Our starting design is a minibinder with two helices, modelled lying across a largely hydrophobic face of gastric triacylglycerol lipase. Every structure and every effect on binding here comes from computation rather than experiment.

The target's sequence: MNISQMISFWGYPNEEYEVVTEDGYVLGINRIPYGRKNSENKGRRPVVFLQHGLLASATNWISNLPNNSLAFLLADAGYDVWLGNSRGNTWARRNLYYSPDSVEFWAFSFDEMAKYDLPATIDFILKKTGQDQLRYVGHSQGTTIGFIAFSTNPKLAKKIKTFYALAPVATVKYTKTLLNKLMLLPSFLFKSRLDVYLSHNPAGTSVQNVLHWSQAVKSGKFQAFDWGSPVQNMIHFHQPTPPYYNLTDMHVPIAVWNGGNDLLADPEDVDLLLSKLPNLIYHRKIPPYNHLDFIWAMDAPQVIYNEIISMMGEDNK

The starting binder's sequence: MTPEEYRRLIEELEVEMIILVGETKSEEERARIVQAYATQIHILFDELTPASQAELRRLGYPDN

Predicted structure:
């Protein structure tokens, strides 16, 4: 089933749109404008935009039962819910100028998702709904691109009422601690002559995006992609080194939930992140949660989602 | 392996993939490492019980 069919299967309204970014990517997005029990509400519904993480898609928010999927819980609570897709995933694999078979199509990392995907998507949503602001929910890389976009684009940041960050990631300095315990990929899979599928799109993202995360692990810094030489960096940044991203410039009110067992959003990296946020309004650590439990855990509504919805309701007053 | 154990294991594989990609300089080898990750999550999925597979398929795995 596609995203629209999954939404309709549970009896929710679904609208489907395409958003064109400034650099020509065509992003599929879905809307759940109201829930199953509130279709007759005549009032304007507050808008929530849900942004997935690395190697994921809009399906993250709708793949559980309605009482366990954040998108359906929000729609039933009276929100106009929008589901995004980042360039290169299954629902965002088109560009006006470049074929997905080309090297040029895959020459991006999460830098371009923050610079182009988020502004285009958020502006489309606000224009379509006639609203000045929306609530942003990010998971994993979805928080990372929010940090970048809202710290570097003040006009966009003003459009965000509140940022709800699930398993947030800026630095990945402490991920290195886990390397000595991980020998999970069989070496023969990446050293063998298995029929190699030549693709710049393994697992629904670019190799460059994965490499950007690798650079972040090595450096321990929250920094733009290093294009590999001072000359290449000058072409992209007009300076010989990649610029640093500064969380202190992200003034959007933000609430954070993180996991005690999270290997990617490690608690020490999250503590550092929290110390730099000028407008942290809420933080809760969930000791047993790993990175994906924020999406898949059976108790996520009781532990996290109901609290998010309650906080959104207080904001409406 | 339970659906929860499978989900944890693919998180660990993702971390390993990111690190191995950073340890190579060849773009072709980087693509092979990411493809090995994609291959391994499917291999591990196929080794699950039919009941566990059905649960995970409702959640979008392994194709996420």
């Amino acid at each position: 089933m596609n995203i629209s069919q999954m939404i309709s299967f549970w009896g929710y309204p679904n609208e489907e749109y395409e958003v064109v970014t400034e650099d020509g990517y065509v992003l599929g997005i879905n809307r759940i404008p109201y829930g199953r029990k509130n279709s007759e509400n005549k009032g304007r519904r507050p808008v929530v935009f849900l942004q997935h993480g690395l190697l994921a898609s809009a399906t993250n928010w709708i793949s559980n039962l309605p009482n366990n999927s954040l998108a359906f819980l929000l729609a039933d609570a009276g929100y106009d819910v929008w589901l995004g897709n980042s360039r290169g995933n299954t629902w965002a694999r088109r560009n006006l100028y470049y074929s997905p078979d080309s090297v040029e199509f895959w020459a991006f990392s999460f830098d371009e998702m923050a610079k182009y995907d988020l502004p285009a998507t958020i502006d489309f949503i606000l224009k379509k709904t006639g609203q000045d602001q929306l609530r942003y929910v990010g998971h994993s890389q979805g928080t990372t691109i929010g940090f970048i976009a809202f710290s570097t684009n003040p006009k966009l940041a003003k459009k965000i009422k509140t940022f709800y960050a699930l398993a947030p990631v800026a630095t990945v300095k402490y991920t290195k601690t886990l390397l000595n315990k991980l020998m999970l990929l069989p070496s023969f899979l990446f050293k063998s002559r298995l029929d190699v599928y030549l693709s710049h799109n393994p697992a629904g993202t670019s190799v460059q995006n994965v490499l950007h995360w690798s650079q972040a692990v090595k450096s321990g810094k929250f920094q733009a992609f290093d294009w590999g030489s001072p000359v290449q960096n000058m072409i992209h940044f007009h300076q010989p080194t990649p610029p640093y991203y500064n969380l202190t410039d992200m003034h959007v009110p933000i609430a954070v939930w993180n996991g005690g067992n999270d290997l990617l959003a490690d608690p020490e990296d999250v503590d550092l992140l929290l110390s730099k946020l000028p407008n942290l309004i809420y933080h809760r650590k969930i000791p047993p949660y790993n990175h994906l439990d924020f999406i898949w855990a059976m108790d996520a509504p009781q532990v996290i989602y109901n609290e998010i919805i309650s906080m959104m309701g207080e904001d409406n007053k | 392996m339970t659906p929860e154990e499978y989900r944890r294991l693919i998180e660990e594989l993702e971390v390993e993939m990111i690190i191995l990609v950073g340890e190579t300089k060849s773009e072709e080898e980087r693509a092979r490492i990411v493809q090995a990750y994609a291959t391994q999550i499917h291999i591990l999925f196929d080794e699950l019980t039919p009941a566990s597979q059905a649960e995970l398929r409702r959640l979008g795995y392994p194709d996420n």

The binder's first helix runs from the target's W296 past L263 to W213 and S214. Its second helix covers the target's L189, F190 and V210.

We begin by flagging E11N with I19Y as probably looser than the running best, our starting design. E11 hydrogen-bonds to the target's N290 and the backbone of L263 and H291, while I19 rests against target L179. The variant cannot be placed reliably, and either substitution could be responsible.

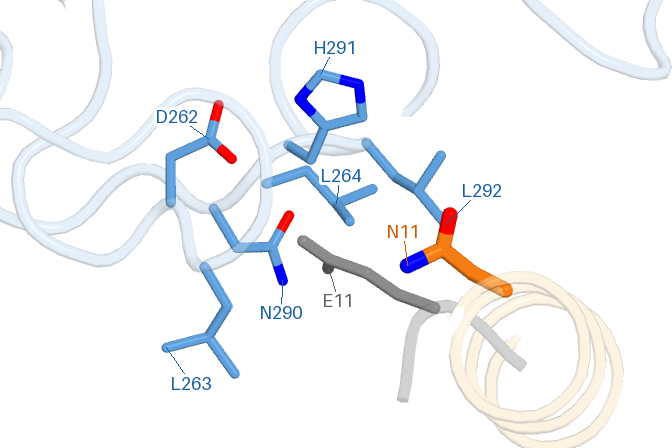
E11N (old side chain gray, new orange) beside target residues in blue, including L263, N290 and H291. These views use one predicted model apiece and draw its polar contacts as dashes; the description keeps to bonds found in a majority of the models.

In the Q40D variant, the predicted interaction is weakened. Q40, on the second helix, lies against the target's L185, P186 and L189, whereas aspartate makes no lasting contact. A short, charged side chain probably suits this greasy patch poorly.

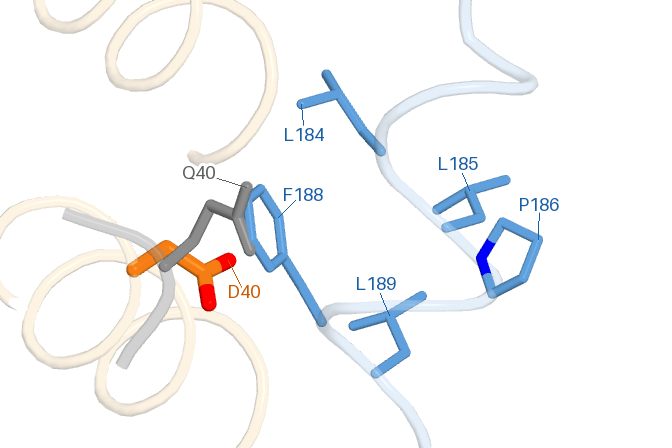
Q40D near the target's L185, P186 and L189.

R7K with F45Y, applied to this binder, yields a tighter predicted binder. R7 leans on the target's W296; K7 instead forms a salt bridge with target D293. Neither residue at binder position 45 holds a steady contact, and binder E12 gains a salt bridge to target K181. We cannot divide the credit, and both substitutions enter the running best.

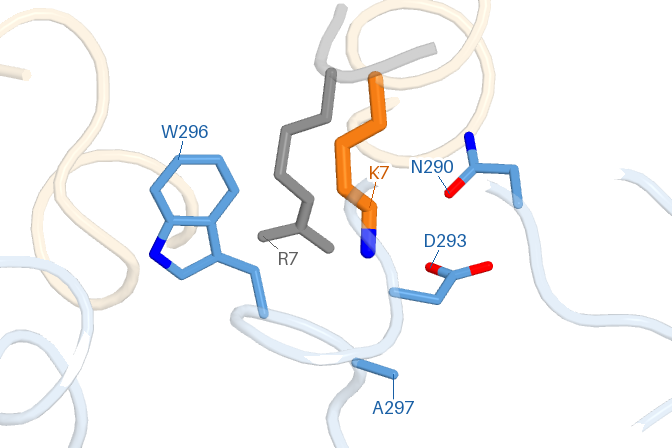
R7K with the target's D293 and W296.

Engineered into the running best, E55K is expected to leave binding about the same. The binder's E55 only grazes target M298, and lysine finds no regular partner, so charge seems to matter little here. We keep glutamate.

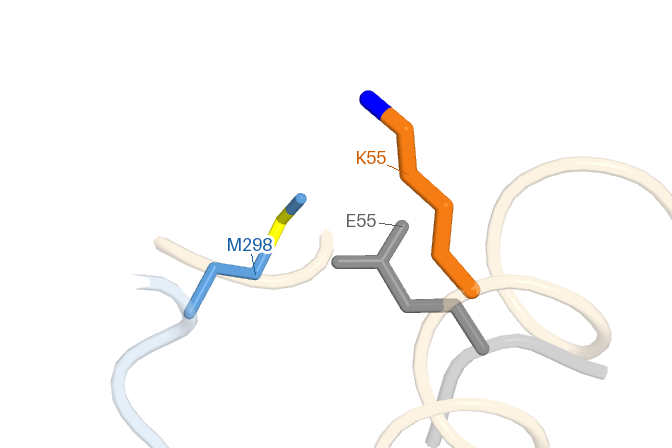
E55K beside the target's M298.

We flag V34W as probably looser than the running best. Valine, on the second helix, sits against target V210. Tryptophan meets the target's L55 and P202 instead, and the binder shifts, suggesting that the ring is too bulky for valine's place.

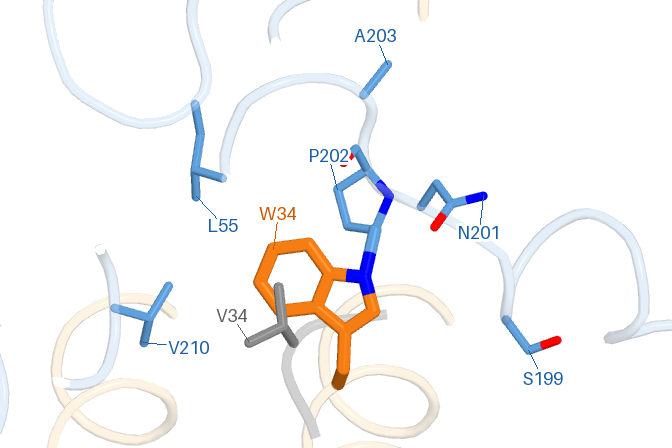
V34W among the target's L55, P202 and V210.

In the I18V variant, the computed interaction is weakened. Both residues touch the target's W213 and S214 from the first helix, and both make a backbone hydrogen bond to S214. The contacts don't explain the loss, though valine may bury less hydrophobic surface.

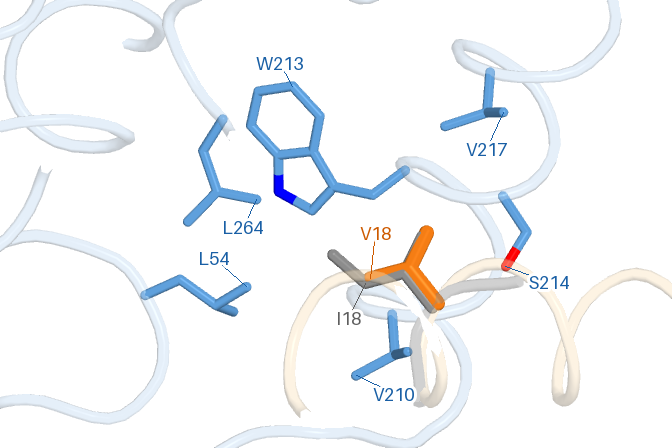
I18V against the target's W213 and S214.

Q53H yields a much tighter predicted binder. Q53, late in the second helix, has no stable partner. Histidine hydrogen-bonds to the backbone of target S63 and nestles against the target's N64 and L65. The binder repositions, bringing its K7 against target L292 and its V34 against target V207, while E12 loses its salt bridge. A compact ring with hydrogen-bonding nitrogens plausibly anchors this end, and H53 joins the running best.

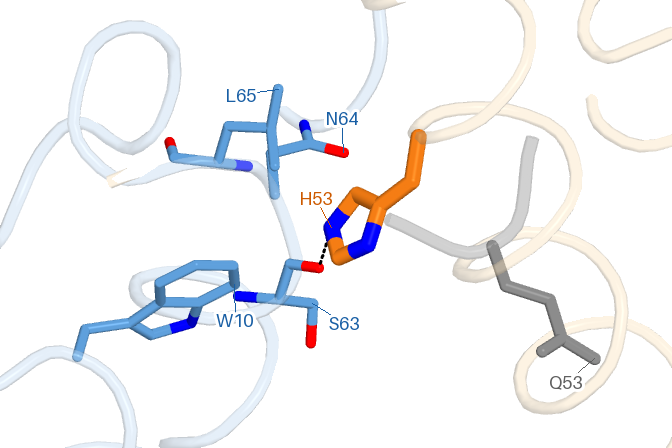
Q53H near the target's S63, N64 and L65, with the old binder laid onto the new pose.

Introducing R30V is predicted to loosen binding greatly. R30, early in the second helix, lies against the target's V207 and L211; with valine, the binder's placement becomes uncertain. Arginine's long carbon stem may supply reach that valine lacks, and valine is also less favorable in a helix.

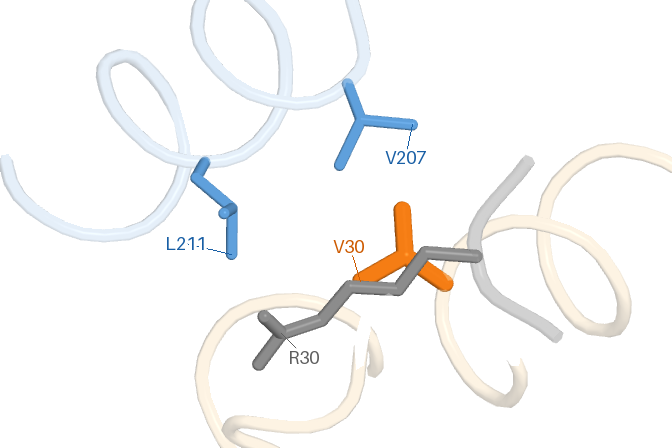
R30V with the target's V207 and L211.

L48D gets flagged as probably looser than the running best. Leucine, on the second helix, presses against target W296. Aspartate gives up that contact, the binder moves, and its T49 also leaves W296. That aromatic surface seems to prefer a nonpolar neighbor to a carboxylate.

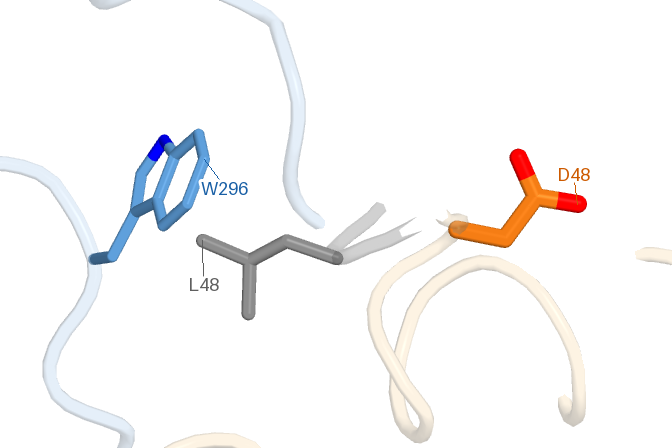
L48D beside the target's W296.

With Q35W and H53Y together, the modelled interaction is weakened. Q35 touches target P202 and hydrogen-bonds to the backbone of N201 and A203; tryptophan trades all this for contact with target V196. Y53 loses histidine's hold on the target's S63 to L65 loop, and the binder shifts. Both substitutions remove backbone hydrogen bonds, so we cannot blame just one.

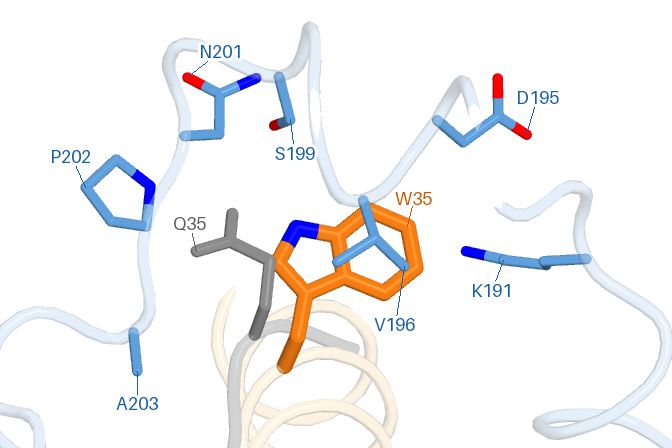
Q35W near the target's V196, N201, P202 and A203.

K7M gives a binder predicted to be roughly equivalent to the running best. Methionine keeps lysine's contacts with the target's L292, D293 and W296 but cannot form the salt bridge. In this pose, then, a long, flexible side chain appears sufficient without the charge. Lysine stays.

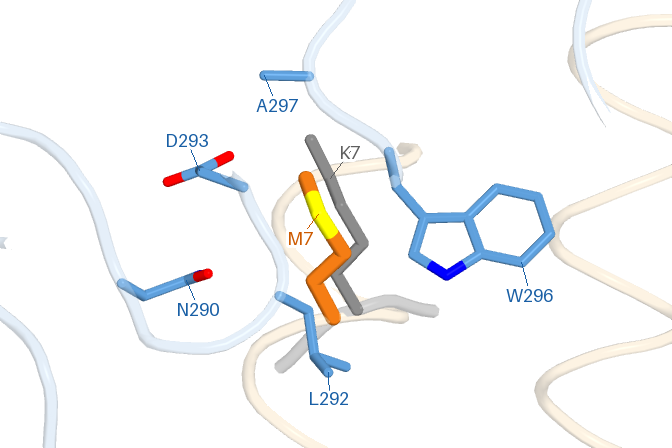
K7M with the target's L292, D293 and W296.

Built into the running best, M17F is expected to loosen binding sharply. Methionine, on the first helix, fits against the target's L55 and V210. Phenylalanine keeps both and adds target L182, but the binder shifts, pulling its K7 off L292 and D293 and its V34 off V207. The rigid ring may act as a wedge where methionine can bend.

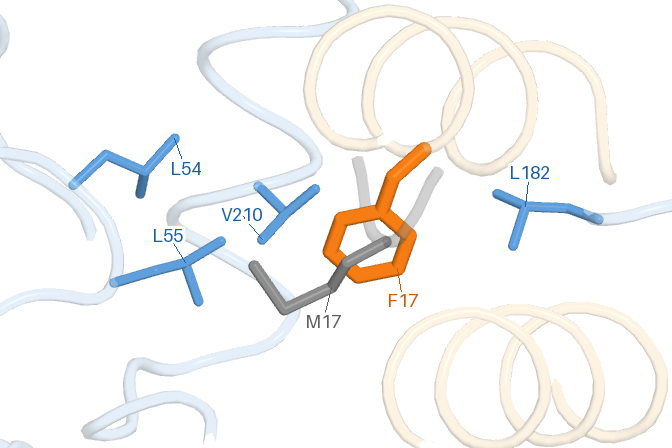
M17F among the target's L55, L182 and V210.

We flag E11H with A31I as probably looser than the running best. Histidine retains the hydrogen bond to target L263 but drops those to N290 and H291. On the second helix, isoleucine turns alanine's faint touch on target V207 into fuller contact. The lost bonds are a plausible cause, even though glutamate sits near the like charge of target D262, but this pairing cannot establish it.

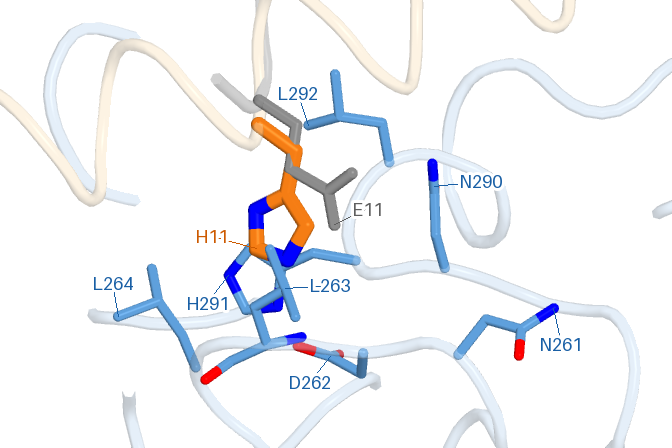
E11H near the target's D262, L263, N290 and H291.

In the T49R variant, the predicted interaction is strengthened. Threonine touches target W296; arginine keeps that contact and extends to target S63. Nearby, binder S52 now meets W296 and hydrogen-bonds to target N64. The longer side chain probably helps seat the second helix, and we keep it.

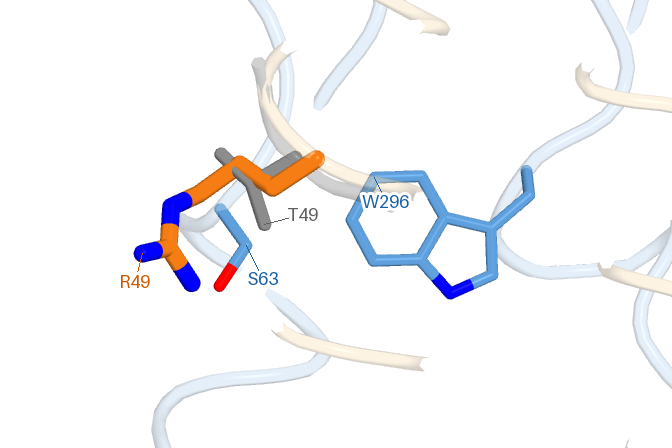
T49R with the target's S63 and W296.

That makes the design carrying R7K, F45Y, T49R and Q53H our overall best, with a confidently modelled interface and much tighter predicted binding than the start.

Its sequence: MTPEEYKRLIEELEVEMIILVGETKSEEERARIVQAYATQIHILYDELRPASHAELRRLGYPDN

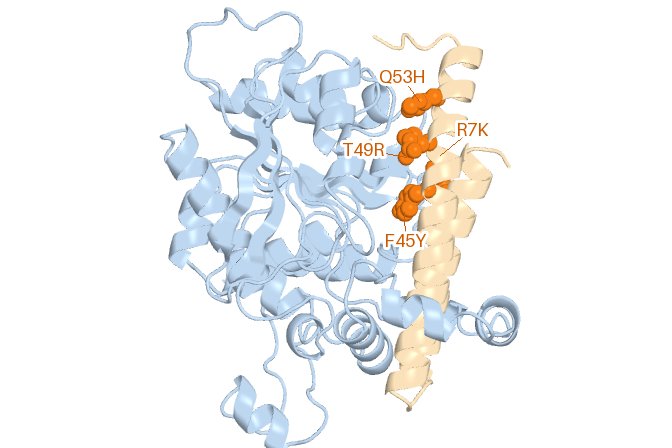
The final complex, with the target pale blue, the binder pale orange and side chains that differ from the start as orange spheres.

So what does this target want? The predictions favor closely fitted side chains along its hydrophobic face: the binder's flexible M17 at target L55 and V210, I18 at W213, compact V34 at V207 and V210, and long R30 at V207 and L211. Around target W296, they favor a nonpolar residue at binder position 48, arginine at 49, and lysine or methionine at 7.

On the target's loops, they favor hydrogen bonds to the backbone, most clearly from binder H53 to target S63, and more tentatively from binder E11 and Q35, which are only ever changed in pairs. They argue against large rings at binder positions 17 and 34, shortening to valine at 18 or 30, and aspartate facing greasy surfaces at 40 or 48.